Designing a minibinder for a fungal histidine phosphotransfer protein

The target, a histidine phosphotransfer protein from fungi: MDDEDDHEFSHSIVLDYFKQAETTFEDMDIALEAKNLRELSRLGHFLKGSSAAIGLRKVKATCEKIQNIGNCKDGENVLTVKDALSRIIPLLPQVKAEYFEAEEYLKTFYEEQEGR

The starting binder, 67 residues long: QSLYNLTREEAAEYYEKFKRAFRELKKAEKSGDEEKAKELRQEVDDYYTALVNYFANNDDSDFFLLQ

The predicted pose of the binder on its target:
């Protein structure tokens, strides 16, 4: 297995992930403004999986909370819509901060290939 | 649309297929074969979606798409 092939492949995965994450955060902001818990849950599930696939554990964990709370669940507890929305509000800036830390790390790792 | 509940062994097989499809996509893009590249992009996206769903549904800290 050639290192050049692996770096090009993994770099492409990461670049696609950056595009998907940025779109997902925009959609989460829209969904929260619209009080659309079902959409917040769907978006959380998607970003949870894509973050897990590249090993971003903090982003994955916060996306899981968003997914479950968007489905009006917190562990065994069932949430009202009002309670679920109030709990998601602080999670959006949290997951974005975790993402930006990961983004900075990954861009530095690939800098020789991207110059970004 | 998920490929439902891959096992870890199936996810590893899908990852190898994903890598192979990605390499074929890069060849098609380099050669300017836009129709082939479009078909391969769909195949790459399908494998990626299946792998993302595996990771969304399974807590597998020892398996990642990055090496």
């Amino acid at each position: 297995m050639d290192d050049e092939d692996d770096h090009e492949f993994s770099h492409s995965i990461v670049l696609d992930y950056f595009k998907q994450a940025e779109t997902t955060f925009e959609d989460m902001d829209i969904a929260l403004e619209a009080k659309n818990l079902r959409e917040l849950s769907r978006l959380g599930h998607f970003l949870k999986g894509s973050s897990a696939a590249i090993g971003l554990r903090k982003v994955k964990a916060t996306c899981e909370k968003i997914q479950n709370i968007g489905n009006c669940k917190d562990g065994e507890n069932v949430l009202t819509v009002k309670d679920a929305l109030s709990r998601i509000i602080p999670l959006l800036p949290q997951v974005k901060a975790e993402y930006f830390e990961a983004e900075e790390y990954l861009k530095t790792f690939y800098e020789e290939q991207e110059g970004r | 649309q998920s490929l439902y509940n891959l096992t870890r062994e199936e996810a590893a097989e899908y990852y190898e297929k994903f890598k192979r499809a990605f390499r074929e996509l890069k060849k098609a893009e380099k050669s300017g074969d836009e129709e082939k590249a479009k078909e391969l992009r769909q195949e790459v996206d399908d494998y990626y979606t299946a792998l993302v769903n595996y990771f969304a549904n399974n807590d597998d800290s020892d398996f990642f798409l990055l090496q």

The site is mostly helical. It includes the target's Phe9, Ile13 and Gln20, a stretch from His45 to Gly55, and Lys60. The binder meets it with two helices and a trailing loop. Every structure here is modelled, and every effect on binding comes from computation rather than experiment. Each candidate is made from, and compared with, the incumbent, the best design so far.

1. Is predicted binding worse or better with R23Q+F55Y? Neither; it is about the same, so the incumbent stays. In the binder's first helix, Arg23 only grazes the target, and Gln23 makes no lasting contact. In the second, Tyr55 covers target Gly49, Ala52 and Ala53 just as Phe55 does, so the added hydroxyl seems tolerated.

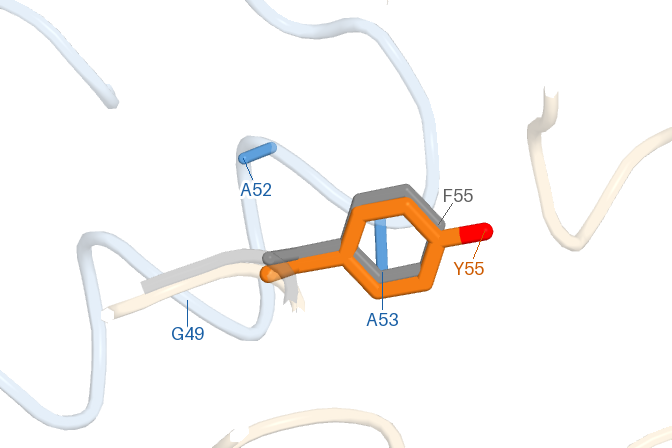
F55Y is shown with the old side chain gray, the new one orange, and target Gly49, Ala52 and Ala53 blue. Here and below, any dashes link polar atoms that lie close in one sampled model; only those that persist from model to model count as bonds in the text.

2. What does F55Y+F64W do to modelled binding? It impairs it. Binder Tyr55 keeps the same neighbours, while Trp64 in the loop touches target Ala52 as well as Gly55. Since F55Y is tolerated in the previous candidate, suspicion falls on the bulky tryptophan, despite its extra contact.

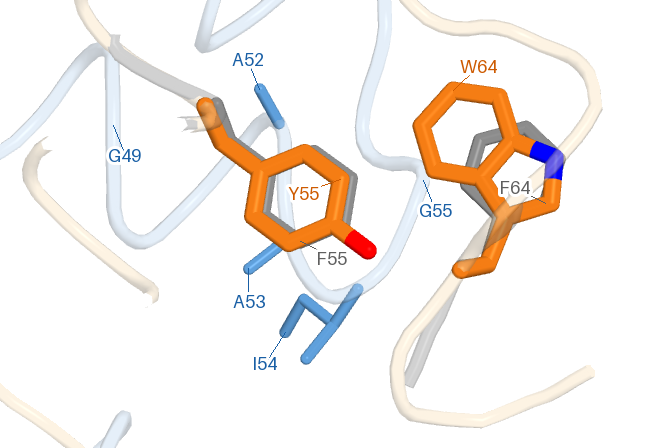
F55Y+F64W is shown with target Gly49 and Ala52 through Gly55.

3. Does D59L+L66V undermine what the incumbent does well? Yes, in the prediction it does. Binder Leu59 trades the aspartate's salt bridge to target Lys60 for a backbone hydrogen bond and contact with target Lys48. The shorter Val66 no longer reaches target Val14, and binder Leu65 leaves target Ile13. Either mutation could be responsible.

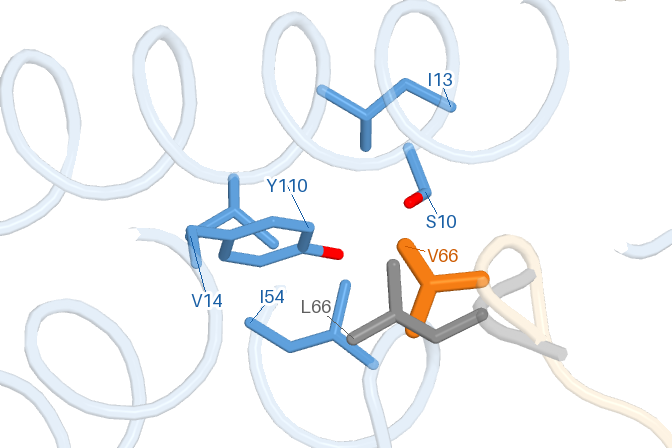
L66V is shown with target Ser10, Ile13, Val14 and Ile54.

4. Is N57Q+L66K deleterious to predicted binding? Yes, severely. In the incumbent, Asn57 hydrogen-bonds to target His45, and Leu66 nestles among target Ser10, Ile13, Val14 and Ile54. The candidate cannot be placed reliably on the target, so its contacts are unknown. A charge in that largely hydrophobic patch is a plausible cause.

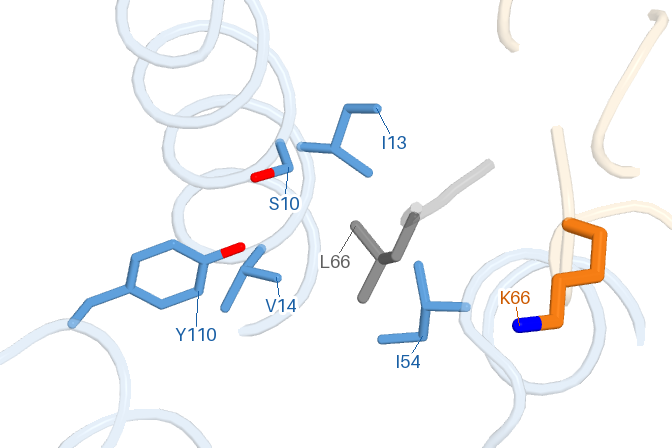
L66K is laid onto the earlier design's pose beside target Ser10, Ile13, Val14 and Ile54.

5. Is computed binding worse or better with K26E+F55Q? Worse. Binder Lys26 only brushes target Glu8, and Glu26 puts a like charge near it. Binder Gln55 keeps target Gly49 and Ala53 but loses Ala52, while binder Tyr15 leaves target Phe9. Repulsion and reduced nonpolar packing may both contribute.

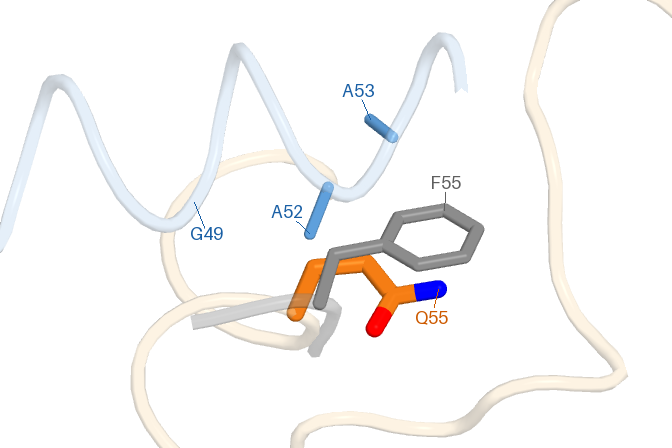
F55Q is shown with target Gly49, Ala52 and Ala53.

6. What does L3Y+F64N do to predicted binding? It enhances it, and this candidate becomes the incumbent. Binder position 3 has no stable target contact before or after. In the trailing loop, Phe64 rests on target Gly55, whereas Asn64 lies against target Ile54. A smaller residue may let the loop settle better, though the two mutations are not tested separately.

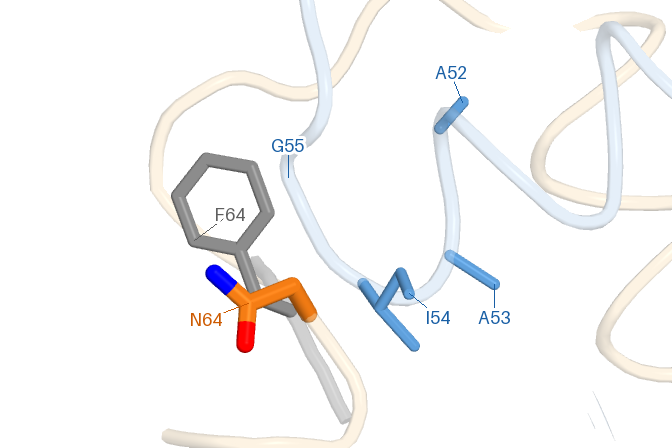
F64N is shown with target Ala52, Ala53, Ile54 and Gly55.

7. Does K19L+A56Y undermine the incumbent's modelled binding? Yes, badly. Binder Leu19 touches target Phe9, as the lysine does. Binder Tyr56 gains a hydrogen bond to target His45 but loses the alanine's backbone bond to target Lys48, and binder Tyr48 parts from target Gln20. The large ring may be unseating the second helix.

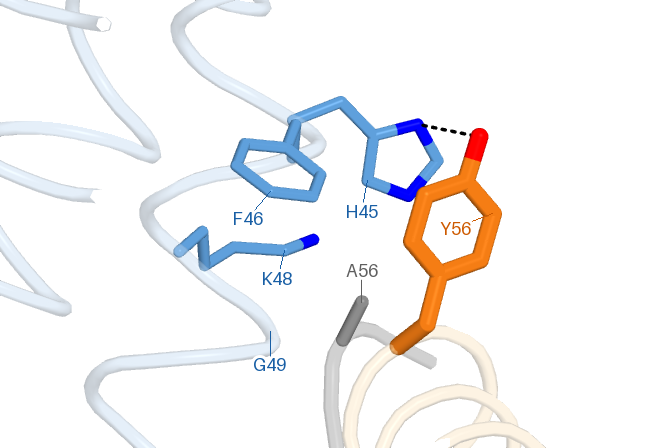
A56Y is shown with target His45, Phe46, Lys48 and Gly49.

8. Is K26Y+V52N expected to be deleterious to binding? Yes, it is. In the current incumbent, Lys26 forms salt bridges with target Asp5 and Glu8, which Tyr26 gives up. Binder Val52 lies against target Phe46, Gly49 and Ser50, while the polar Asn52 keeps only Ser50. Both losses could matter.

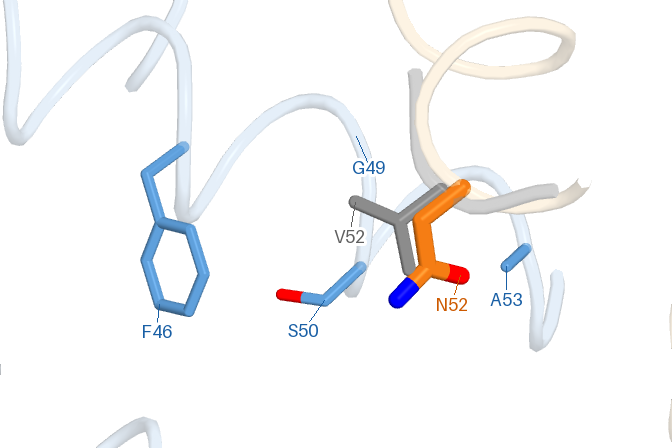
V52N is shown with target Phe46, Gly49, Ser50 and Ala53.

9. Is predicted binding worse or better with F55W+D59W? Far worse. Binder Trp55 loses target Ala52, and Trp59 touches target Ala52 and Lys60 but cannot form the salt bridge. Binder Asn64 and Leu66 also lose target Ile54 and Ile13, respectively, suggesting that the added bulk disturbs the loop.

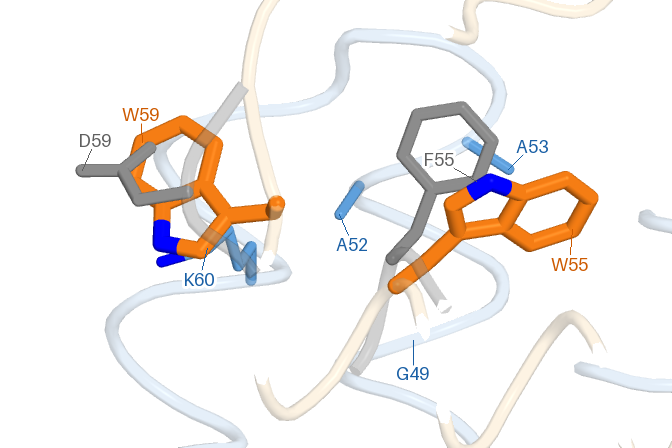
F55W+D59W is shown with target Gly49, Ala52, Ala53 and Lys60.

10. What does Y15S+L65H do to computed binding? It greatly impairs it. Binder Tyr15 rests on target Phe9, while Leu65 meets target Ile13 and Ala53 and hydrogen-bonds to the latter, backbone to backbone. Neither replacement holds a contact. The binder shifts, and its Phe63 takes over the backbone bond, which apparently cannot make up for the lost packing.

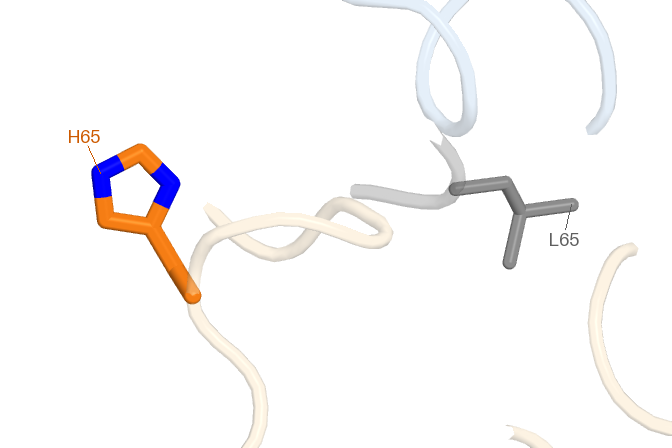
L65H is shown with the old binder laid onto the new pose and no target residue near enough to draw.

11. Does D59Y+N64H undermine the incumbent's predicted hold on the target? Yes, severely. Binder Tyr59 touches target Lys60 and hydrogen-bonds to target Glu64, but the salt bridge is gone. Binder His64 loses target Ile54 and only skims the surface nearby. The new hydrogen bond seems poor compensation.

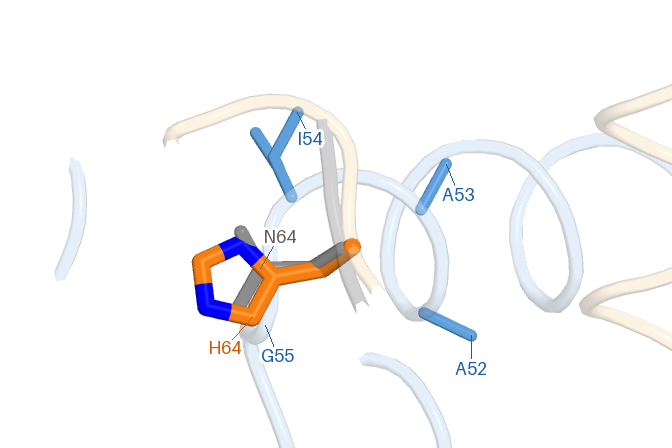
N64H is shown with target Ala52, Ala53, Ile54 and Gly55.

12. Is Y48F+Q67N deleterious to modelled binding? Yes, it is. Binder Phe48 still leans on target Gln20 but lacks the hydroxyl to hydrogen-bond with it. Binder position 67 has no persistent contact either way, so the missing bond is the likelier explanation.

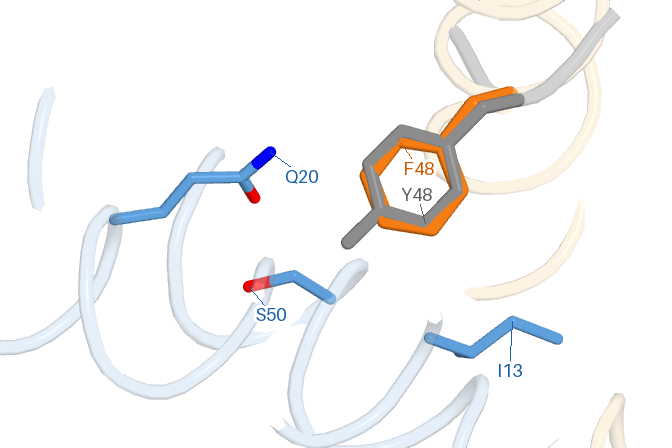
Y48F is shown with target Ile13, Gln20 and Ser50.

13. Is binding expected to be worse or better with Y48N+A56L? Much worse. Binder Asn48 loses target Gln20 altogether. Binder Leu56 touches target His45, Lys48 and Gly49, but its backbone bond to Lys48 disappears. As with tyrosine there, binder Val52 loses target Ser50, hinting that position 56 has little spare room.

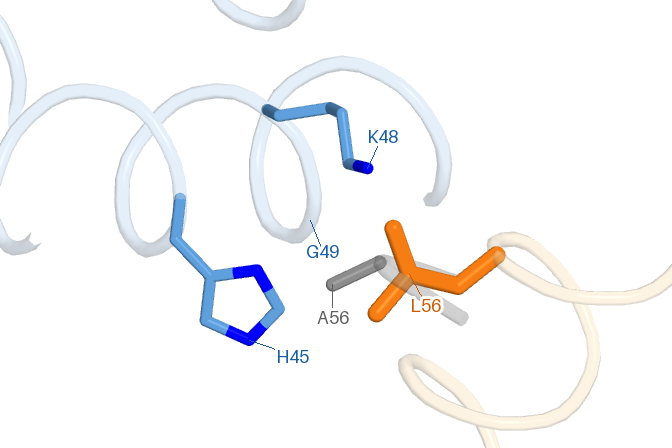
A56L is shown with target His45, Lys48 and Gly49.

14. What does F55Y+L66Y do to predicted binding? It sharply impairs it. Binder Tyr55 again preserves its contacts, but Tyr66 loses target Ile13, and binder Asn64 leaves target Ile54. The patch around binder position 66 probably suits a branched leucine better than a long, polar-tipped ring.

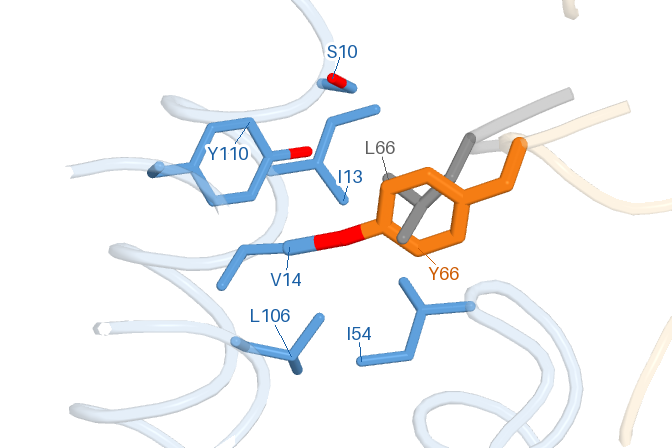
L66Y is shown with target Ser10, Ile13, Val14 and Ile54.

15. Does D59Y+L65I undermine the incumbent's computed binding? Yes, by a wide margin. Binder Tyr59 again forfeits the salt bridge to target Lys60. Binder Ile65 keeps the leucine's contacts, though neighbouring Leu66 loses target Ile13. The missing charge is a recurring suspect, but altered branching may also count.

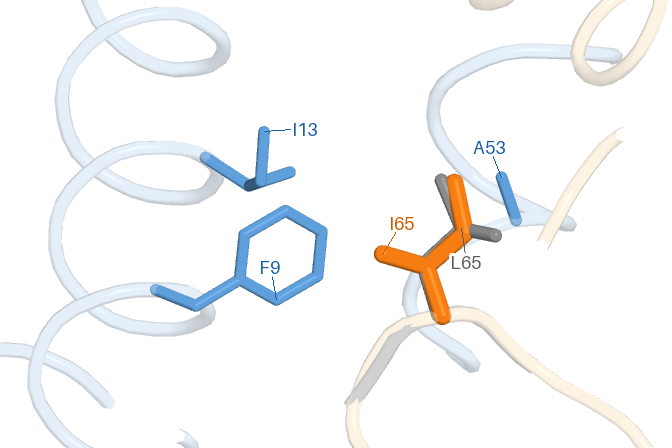
L65I is shown with target Phe9, Ile13 and Ala53.

16. Is T49G+F55L deleterious to predicted binding? No; it is advantageous, and this candidate becomes the incumbent. Binder position 49 has no stable target contact either way, and Leu55 keeps only target Ala53. In the binder's first helix, Phe22, Arg23 and Lys26 gain target Ile13, Phe9 and Ser12, respectively, while Tyr15 and Phe18 leave target Phe9. The local contacts do not explain the gain; perhaps the smaller residues let that helix reseat.

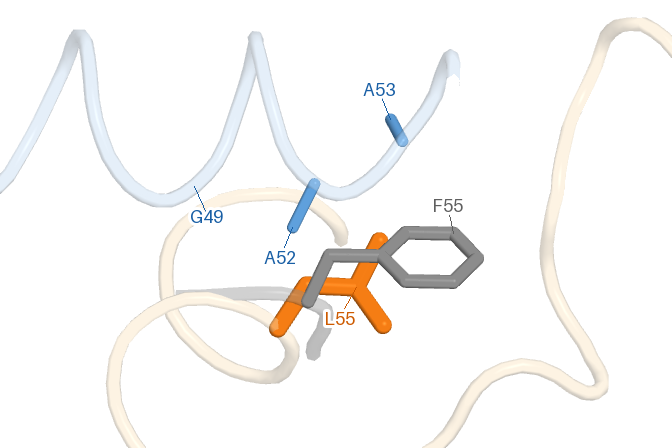
F55L is shown with target Gly49, Ala52 and Ala53.

17. Is modelled binding worse or better with K30R+N57D? Neither; it is essentially unchanged, and the incumbent stays. Binder Arg30 preserves the lysine's salt bridge with target Glu8. Binder Asp57 keeps the hydrogen bond to target His45 and also lies against it. Both seem to do their predecessors' jobs.

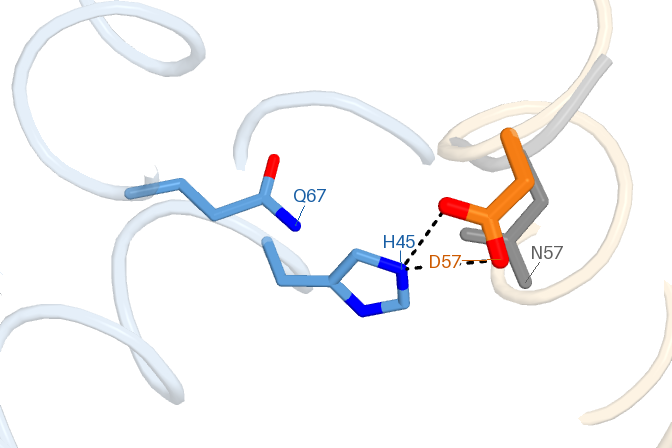
N57D is shown with target His45 and Gln67.

The best design overall carries L3Y+T49G+F55L+F64N and is predicted to bind far better than the start, with a confidently modelled interface: QSYYNLTREEAAEYYEKFKRAFRELKKAEKSGDEEKAKELRQEVDDYYGALVNYLANNDDSDFNLLQ

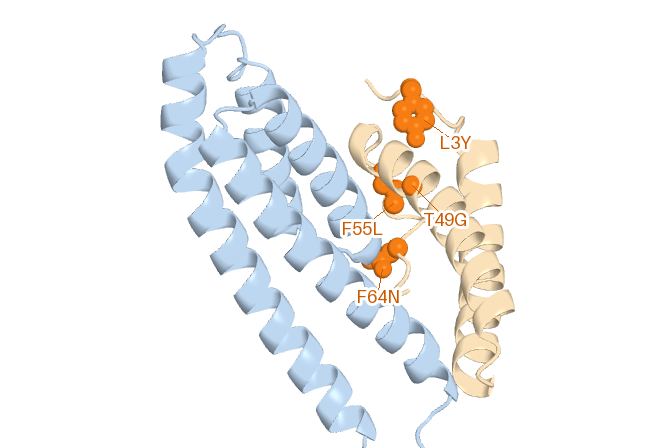
The final complex is shown with the target pale blue, the binder pale orange and the mutated side chains as orange spheres.

What does this target want from a binder? The predictions favor a hydrophobic core: binder Leu65 and Leu66 against target Ile13, Val14, Ala53 and Ile54; binder Val52 against target Phe46, Gly49 and Ser50; and binder Phe22 over target Phe9 and Ile13. Around it they favor polar partners: binder Tyr48 for target Gln20, Asp59 for target Lys60, asparagine or aspartate at 57 for target His45, and positive charges at 26 and 30 facing target Asp16 and Glu8.

They also favor modest size in the binder, with alanine at 56, leucine at 55 and asparagine at 64. They disfavor extra bulk at 56, tryptophan at 55 or 64, lysine or tyrosine at 66, polar replacements at 52 or 65, and loss of the charge at 59. Because the mutations come in pairs, each single-position preference remains an inference.